An arginine projects from a helix of the target, a bacterial ABM domain-containing protein, and meets acidic side chains on an 81-residue minibinder. Beside it lie a tyrosine, a nonpolar patch of valine and proline, and the edge of a strand.

Target sequence: MSAPARPIVVVARWSVPASARAIVLALLPELQRQSLQEPGCLGYEVLHAPQALECIVLIERYRDSAAIEAHRSSTHYSSLVVERIVPLLSSRQVDLLETLD

Starting binder: SSYSAIFDERDVNIALTRLGKRLRNEELSIAELEFILLILEKVRESIESMKREMGMDMEEYEEKLAEVREMAERRLREKKR

Folding the sequences together gives this model.
Amino acid sequence: MSAPARPIVVVARWSVPASARAIVLALLPELQRQSLQEPGCLGYEVLHAPQALECIVLIERYRDSAAIEAHRSSTHYSSLVVERIVPLLSSRQVDLLETLD
Amino acid sequence: SSYSAIFDERDVNIALTRLGKRLRNEELSIAELEFILLILEKVRESIESMKREMGMDMEEYEEKLAEVREMAERRLREKKR
Repeated sequence: MSAPARPIVVVARWSVPASARAIVLALLPELQRQSLQEPGCLGYEVLHAPQALECIVLIERYRDSAAIEAHRSSTHYSSLVVERIVPLLSSRQVDLLETLD
Repeated sequence: SSYSAIFDERDVNIALTRLGKRLRNEELSIAELEFILLILEKVRESIESMKREMGMDMEEYEEKLAEVREMAERRLREKKR
């Protein structure tokens, strides 16, 4: 048996031009709902910055790296993120983080 | 002009695989085909950025991109007849 994996936190920052904001915001509830149904997804929060309306931040939590692989292999990731959201973004930053404890 | 890659290598592979399947198996409107071509142009830009900035060998993705783009262009021409 391998040692227990450490939970992983993903912080994704999206910059969404004003022309695409309504479209992207409309897709996020389904993305969140389906992501939370993944066995290895421990959390999926969507945040905005009141002072920077183009900025959307996602805070995602996964049991281990295999759970992230399952997320990125899912139909909801490919259909919503890759095929609809990402082409509309002006920029995208993703950080994979681990808890210190 | 400046460009930034918004598709990483994994997303490039996902996009090309999924769009190829859709082009072979789905009824697609003119608007949908035009959006697919937009996606493919963003993929091309990301491939160029990864080649230039990271020195990655992207030949396999470039070949797949050419195939998928030709499928989309052909279907769009057919609908505009």

That arginine is the target's R72. The binder covers the site with its N-terminal loop and first two helices. Every mutation below is in the binder, and the contact partners named are the target's. Each variant is compared with the baseline, the best design up to that point. All structures and effects come from computation, with nothing measured experimentally.

The first variant, I39→W, changes a helix 2 residue that rests against the target's E83 and P87. Predicted affinity is much lower. No reliable bound arrangement emerges, perhaps because the indole is too large for the space.

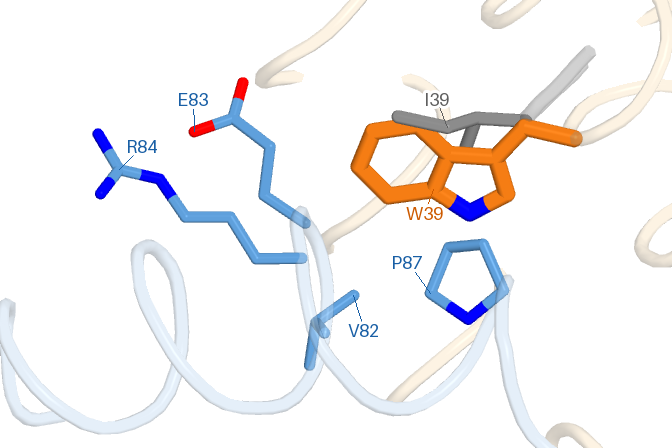
I39→W near target V82, E83, R84 and P87, with the old side chain gray, the new one orange and target residues blue. Only one of the repeated predictions is pictured each time, with dashes for its possible hydrogen bonds; the discussion ignores those that don't recur across predictions.

D8→W replaces a loop aspartate that forms a salt bridge with R72. This is predicted to weaken binding greatly. The binder's placement becomes uncertain, plausibly because a bulky neutral ring cannot pair with the charge as a carboxylate does.

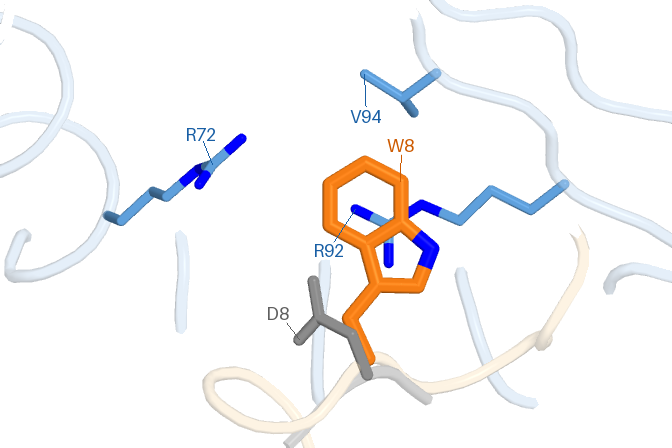
D8→W with target R72, R92 and V94.

I14→A, R18→Y and K42→L come together. I14 lies against Y77, S78 and V82; R18 contacts S78 and S79 and pairs with E83; K42 grazes P87. Predicted affinity falls sharply, and no convincing complex forms. Lost packing and lost charge pairing could both contribute.

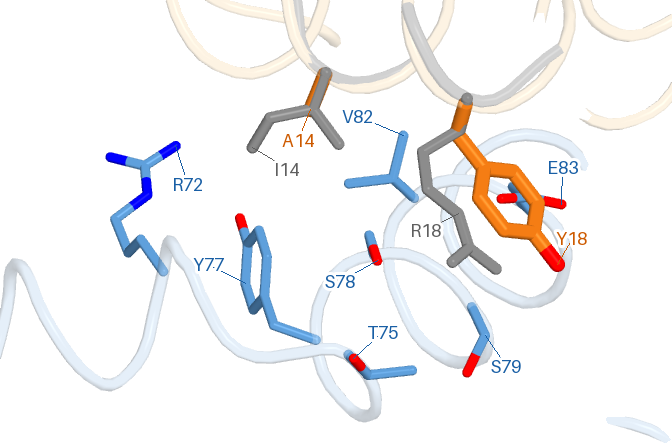
R18→Y and I14→A overlaid on the baseline pose, near target Y77, S78, V82 and E83.

Another variant combines D8→A, D11→E and I39→R. Both aspartates pair with R72, D11 also bridges to R92 and hydrogen-bonds to Y77, and I39 covers E83 and P87. Binding is predicted to be far weaker. The pose is unresolved; I suspect disrupted charge pairing, though an arginine in a packing position could also be responsible.

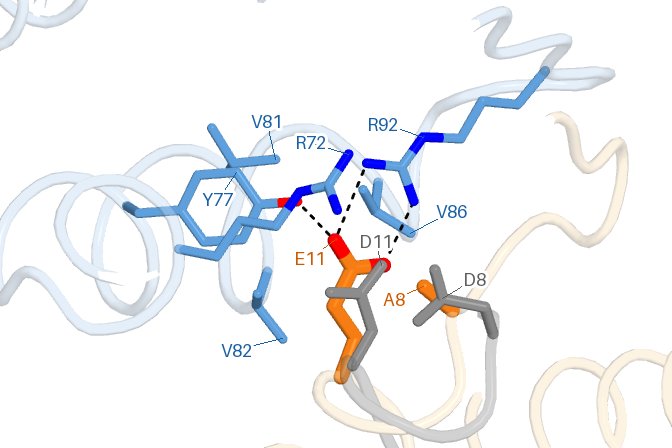
D11→E and D8→A with target R72, Y77 and R92.

R18→T shortens the helix 1 side chain that reaches S78, S79 and E83. Predicted affinity is essentially unchanged. Threonine hydrogen-bonds to E83, suggesting that this salt bridge is dispensable, perhaps because the binder's R22 also pairs with that glutamate. The baseline keeps R18.

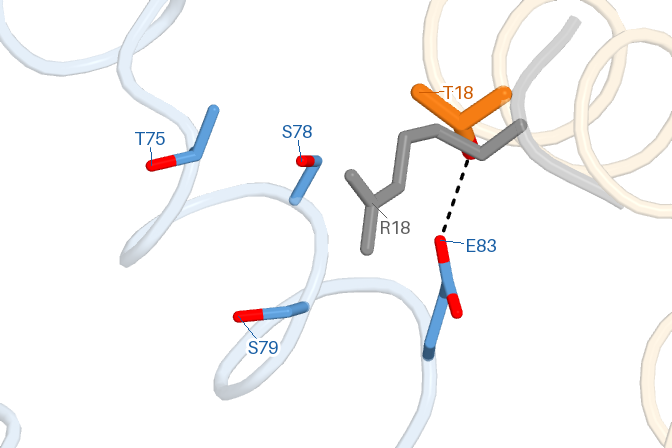
R18→T with target T75, S78, S79 and E83.

R10→M, R18→F and L19→A all fall in helix 1. R10 pairs with E69 while lying against the like-charged R72, R18 pairs with E83, and L19 brushes E83. The set is predicted to diminish binding greatly. M10 still leans on R72 and F18 on E83, while A19 has no lasting contact. Leaving the glutamates without these polar partners may be the cost.

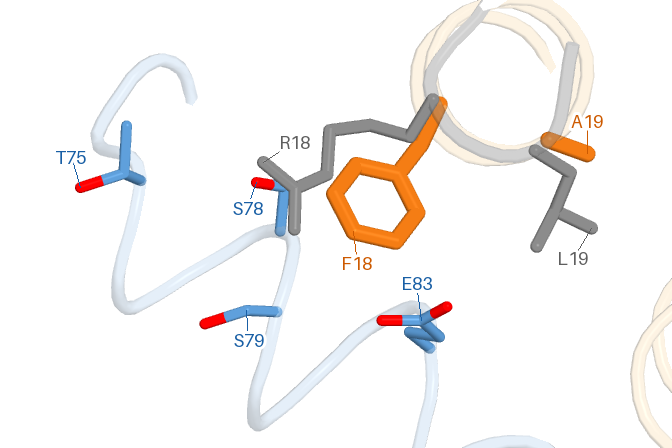
R18→F and L19→A with target S78, S79 and E83.

I6→L alters a loop residue that sits against V86 and S91 and hydrogen-bonds through its backbone to R92. Predicted affinity is much higher, and this becomes the baseline. Leucine keeps the backbone bond and S91 but exchanges V86 for L89. Moving the branch one carbon outward probably fits this surface better.

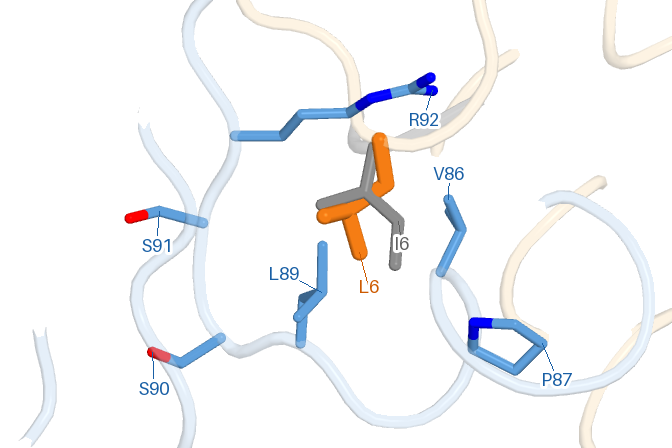
I6→L with target V86, L89, S91 and R92.

With L6 in place come Y3→L, S4→I and I39→T. Y3 lies on V94 and shares a backbone hydrogen bond with it, S4 skims R92 and Q93, and I39 meets E83 and P87. Predicted binding holds level, so the baseline stands. L3 only grazes R92, I4 has no regular partner, and T39 retains P87, possibly because threonine is branched like isoleucine.

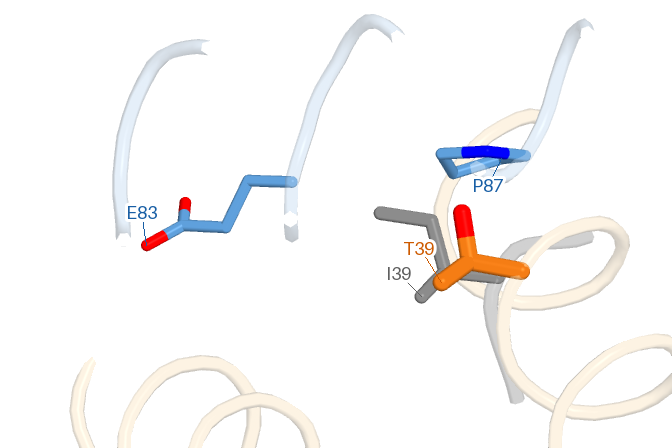
I39→T with target E83 and P87.

S2→H, L6→D and D11→R change a serine hydrogen-bonded to D95, the leucine on L89 and S91, and the aspartate between R72 and R92. Predicted affinity drops steeply, with no dependable pose. Repulsion between arginines is a likely cause, as is a charge at the leucine's packing site.

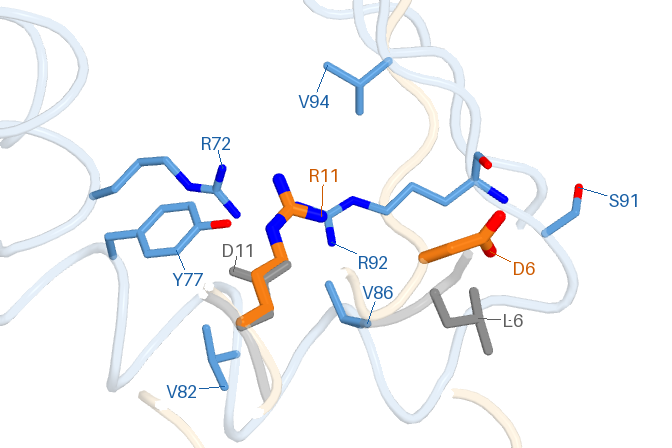
D11→R and L6→D overlaid on the baseline pose, near target R72, Y77, S91 and R92.

In I14→V, A15→W and K42→M, the isoleucine spans Y77, S78 and V82, while A15 just reaches V82 and K42 just reaches P87. The combination is predicted to weaken binding severely. The complex is poorly defined; tryptophan may crowd the helix against the target, and valine may underfill its site.

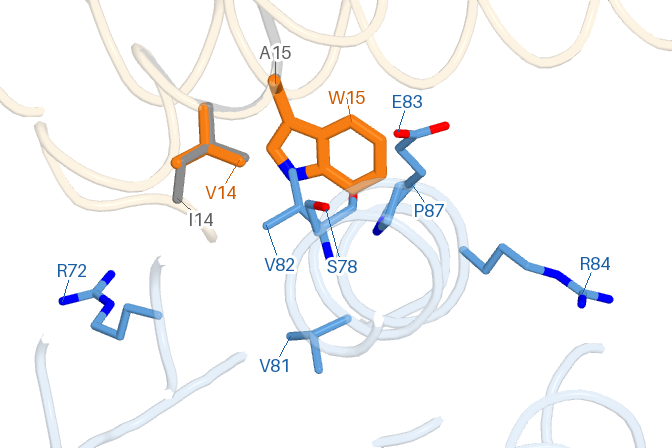
I14→V and A15→W overlaid on the baseline pose, near target S78, V82, E83 and P87.

L6→W enlarges the loop residue that touches L89 and S91. Predicted affinity is far lower. Tryptophan keeps the backbone bond and spreads over V86 and L89 through R92, and the binder's F35 and K42 gain contacts. However, its F7 loses P87 and its I14 loses Y77 and S78, so the ring seems to shift the binder off its central packing.

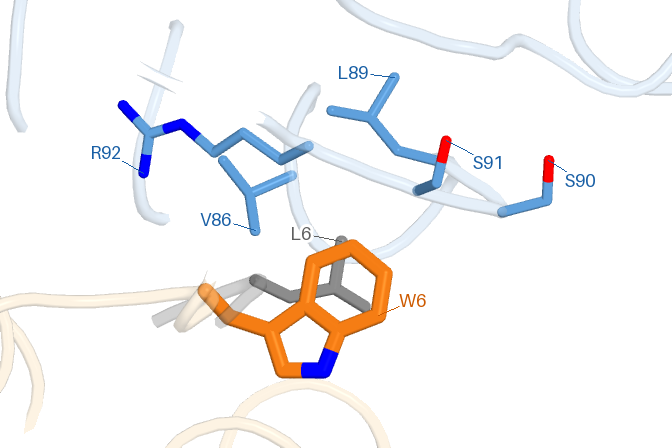
L6→W with target V86, L89, S90, S91 and R92.

F7→H, D11→Y and A15→W affect the loop phenylalanine on V82, V86 and P87, the aspartate held by R72, R92 and Y77, and the alanine near V82. Binding is predicted to diminish drastically. No clear docking results, and lost nonpolar contact, lost charge and added bulk are all candidates.

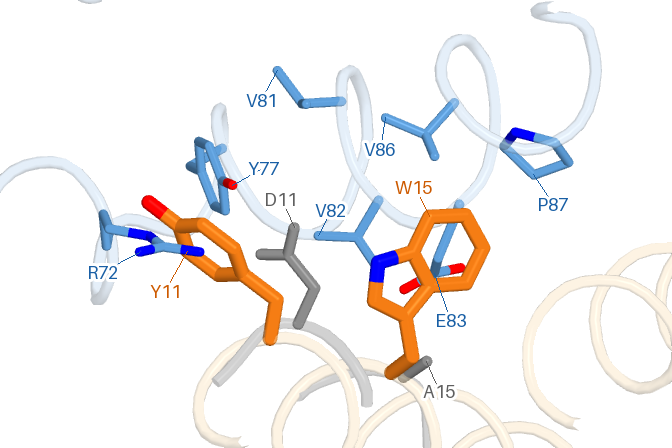
D11→Y and A15→W overlaid on the baseline pose, near target R72, Y77, V82 and E83.

R22→H replaces a helix 1 arginine salt-bridged to E83. There is no appreciable change in predicted affinity, and R22 stays. Histidine hydrogen-bonds to the same glutamate, which apparently suffices, much as threonine did at position 18.

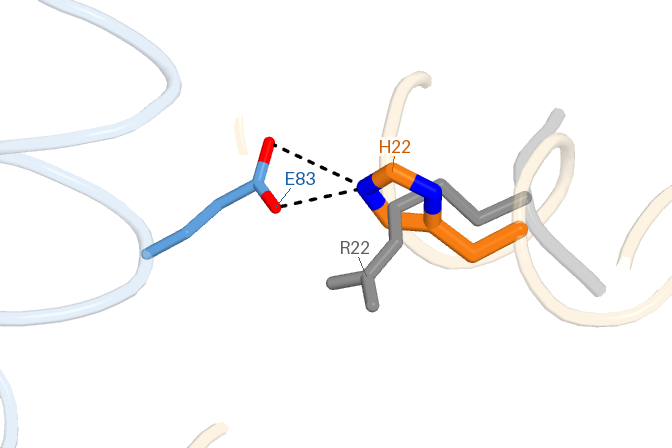
R22→H with target E83.

Y3→L, now alone, removes the loop tyrosine that lies along V94. Predicted binding is about the same, and the baseline keeps tyrosine. Leucine loses the V94 packing and backbone bond and merely brushes R92, so those contacts probably contribute little.

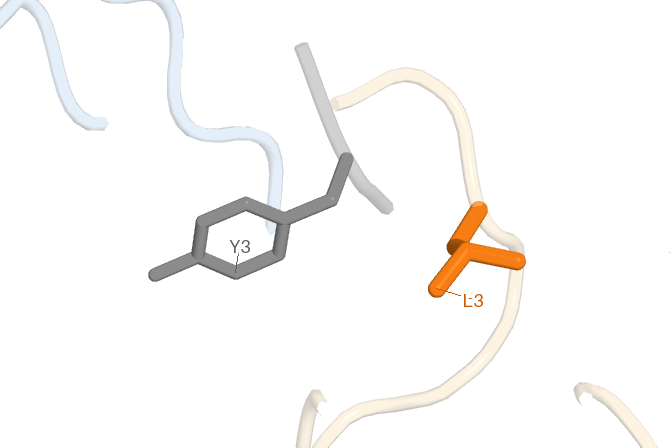
Y3→L with the old binder overlaid on the new pose and no target residue near enough to draw.

A5→P, R10→Q and E63→A involve a loop alanine grazing R92, the arginine that contacts E69, R72 and S73, and a helix 3 glutamate with no steady partner. They are predicted to strengthen binding, and all three enter the baseline. Q10 hydrogen-bonds to both E69 and R72, while P5 and A63 add no contacts. A neutral amide may suit these opposite charges, and proline may stiffen the loop, but the effects cannot be separated.

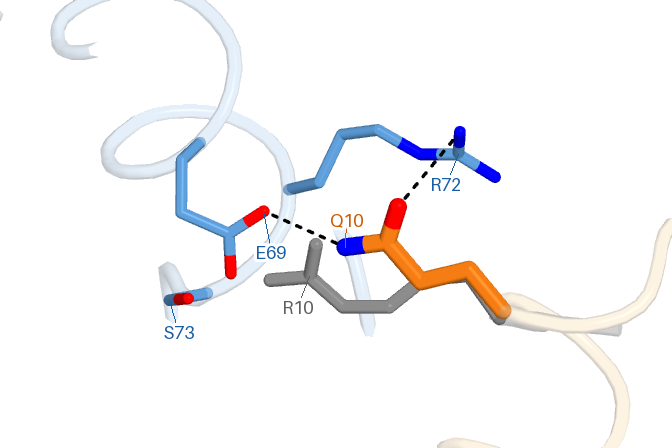
R10→Q with target E69, R72 and S73.

On that background, D11→E, A15→F and K42→W lengthen the aspartate bound to R72, R92 and Y77 and enlarge the residues skimming V82 and P87. Predicted affinity is much lower. Without a trustworthy pose, I can only suggest a misplaced carboxylate or crowding by the rings.

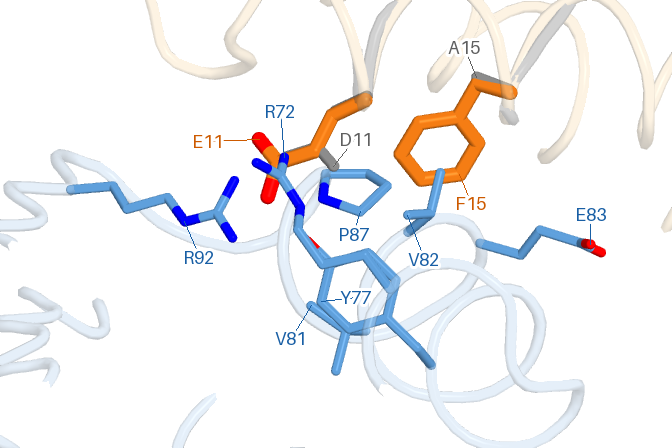
D11→E and A15→F overlaid on the baseline pose, near target R72, Y77, V82 and R92.

I39→Y revisits the isoleucine over E83 and P87. It is predicted to weaken binding substantially. Tyrosine keeps that packing and hydrogen-bonds to the V82 backbone, and the binder's D11, R18 and K42 gain contacts too. The contacts do not explain the loss, though the tryptophan result also points to a size limit.

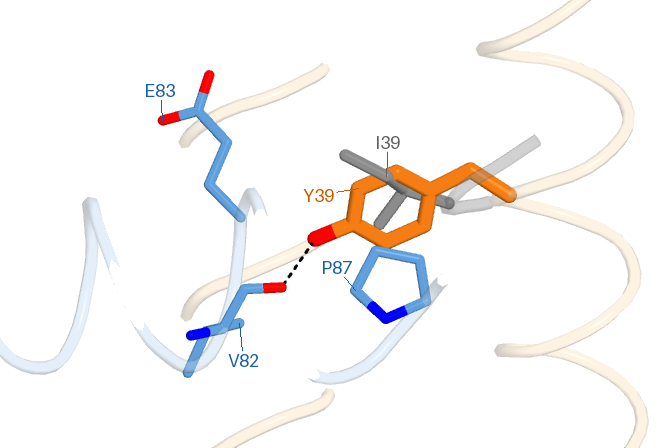
I39→Y with target V82, E83 and P87.

R81→Q changes the binder's C-terminal residue, which has no persistent contact with the target. Predicted affinity stays where it was, and the mutation is not kept. Glutamine finds no partner either, presumably why it matters so little.

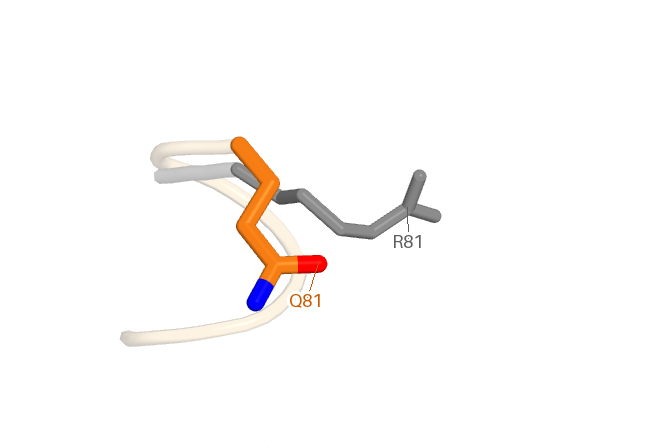
R81→Q, with no target residue close enough to show.

F7→I, R22→E and I39→S replace the ring on V82, V86 and P87, an arginine paired with E83, and the isoleucine on E83 and P87. The predicted loss of affinity is large. The binder has no well-defined position, which could reflect thinner packing around P87, repulsion from E83, or both.

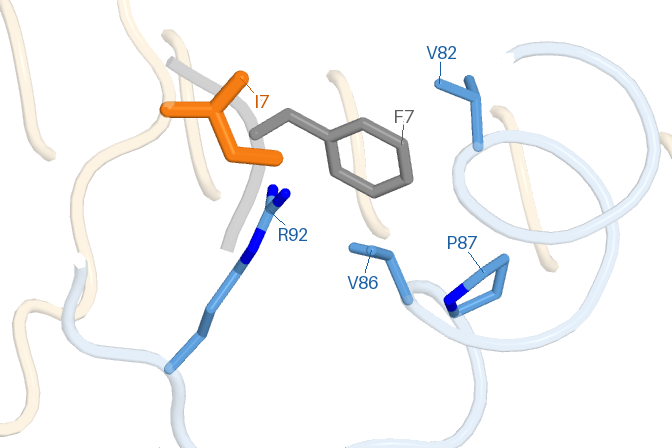
F7→I overlaid on the baseline pose, near target V82, V86, P87 and R92.

The best design overall carries I6→L, A5→P, R10→Q and E63→A. Its interface is modelled with confidence, and its predicted affinity is much higher than the starting binder's.

Final binder: SSYSPLFDEQDVNIALTRLGKRLRNEELSIAELEFILLILEKVRESIESMKREMGMDMEEYEAKLAEVREMAERRLREKKR

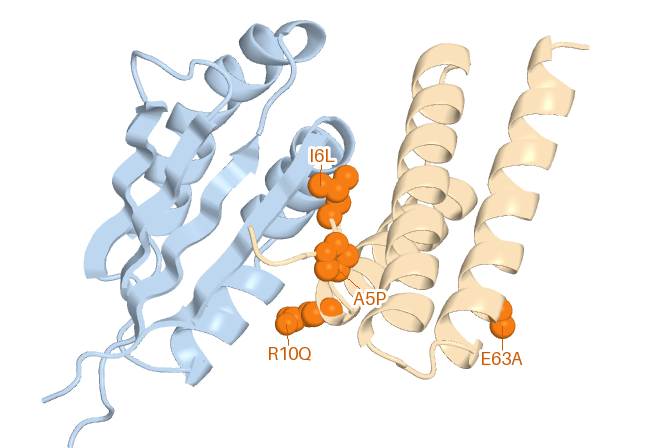
The final complex, with the target pale blue, the binder pale orange and side chains that differ from the start as orange spheres.

The predictions favor closely fitted nonpolar side chains on the binder. The clearest case is leucine at 6, against target L89 and S91. Position 39 suits a compact branched residue over P87. F7 on the valine and proline patch and I14 on Y77, S78 and V82 also look worth keeping, although they were only mutated alongside other residues.

On the polar side, the favored binder has aspartates at 8 and 11 facing target R72, with D11 also reaching R92 and Y77, and possibly glutamine at 10 between E69 and R72. Positions 18 and 22 offer target E83 a positive charge, and either one can make do with a hydrogen bond. The predictions argue against large aromatics at 6, 8 and 39 and, less directly, against bulk at 15 or reversed charges at 11 and 22. Extra contacts alone do not raise predicted affinity on this surface.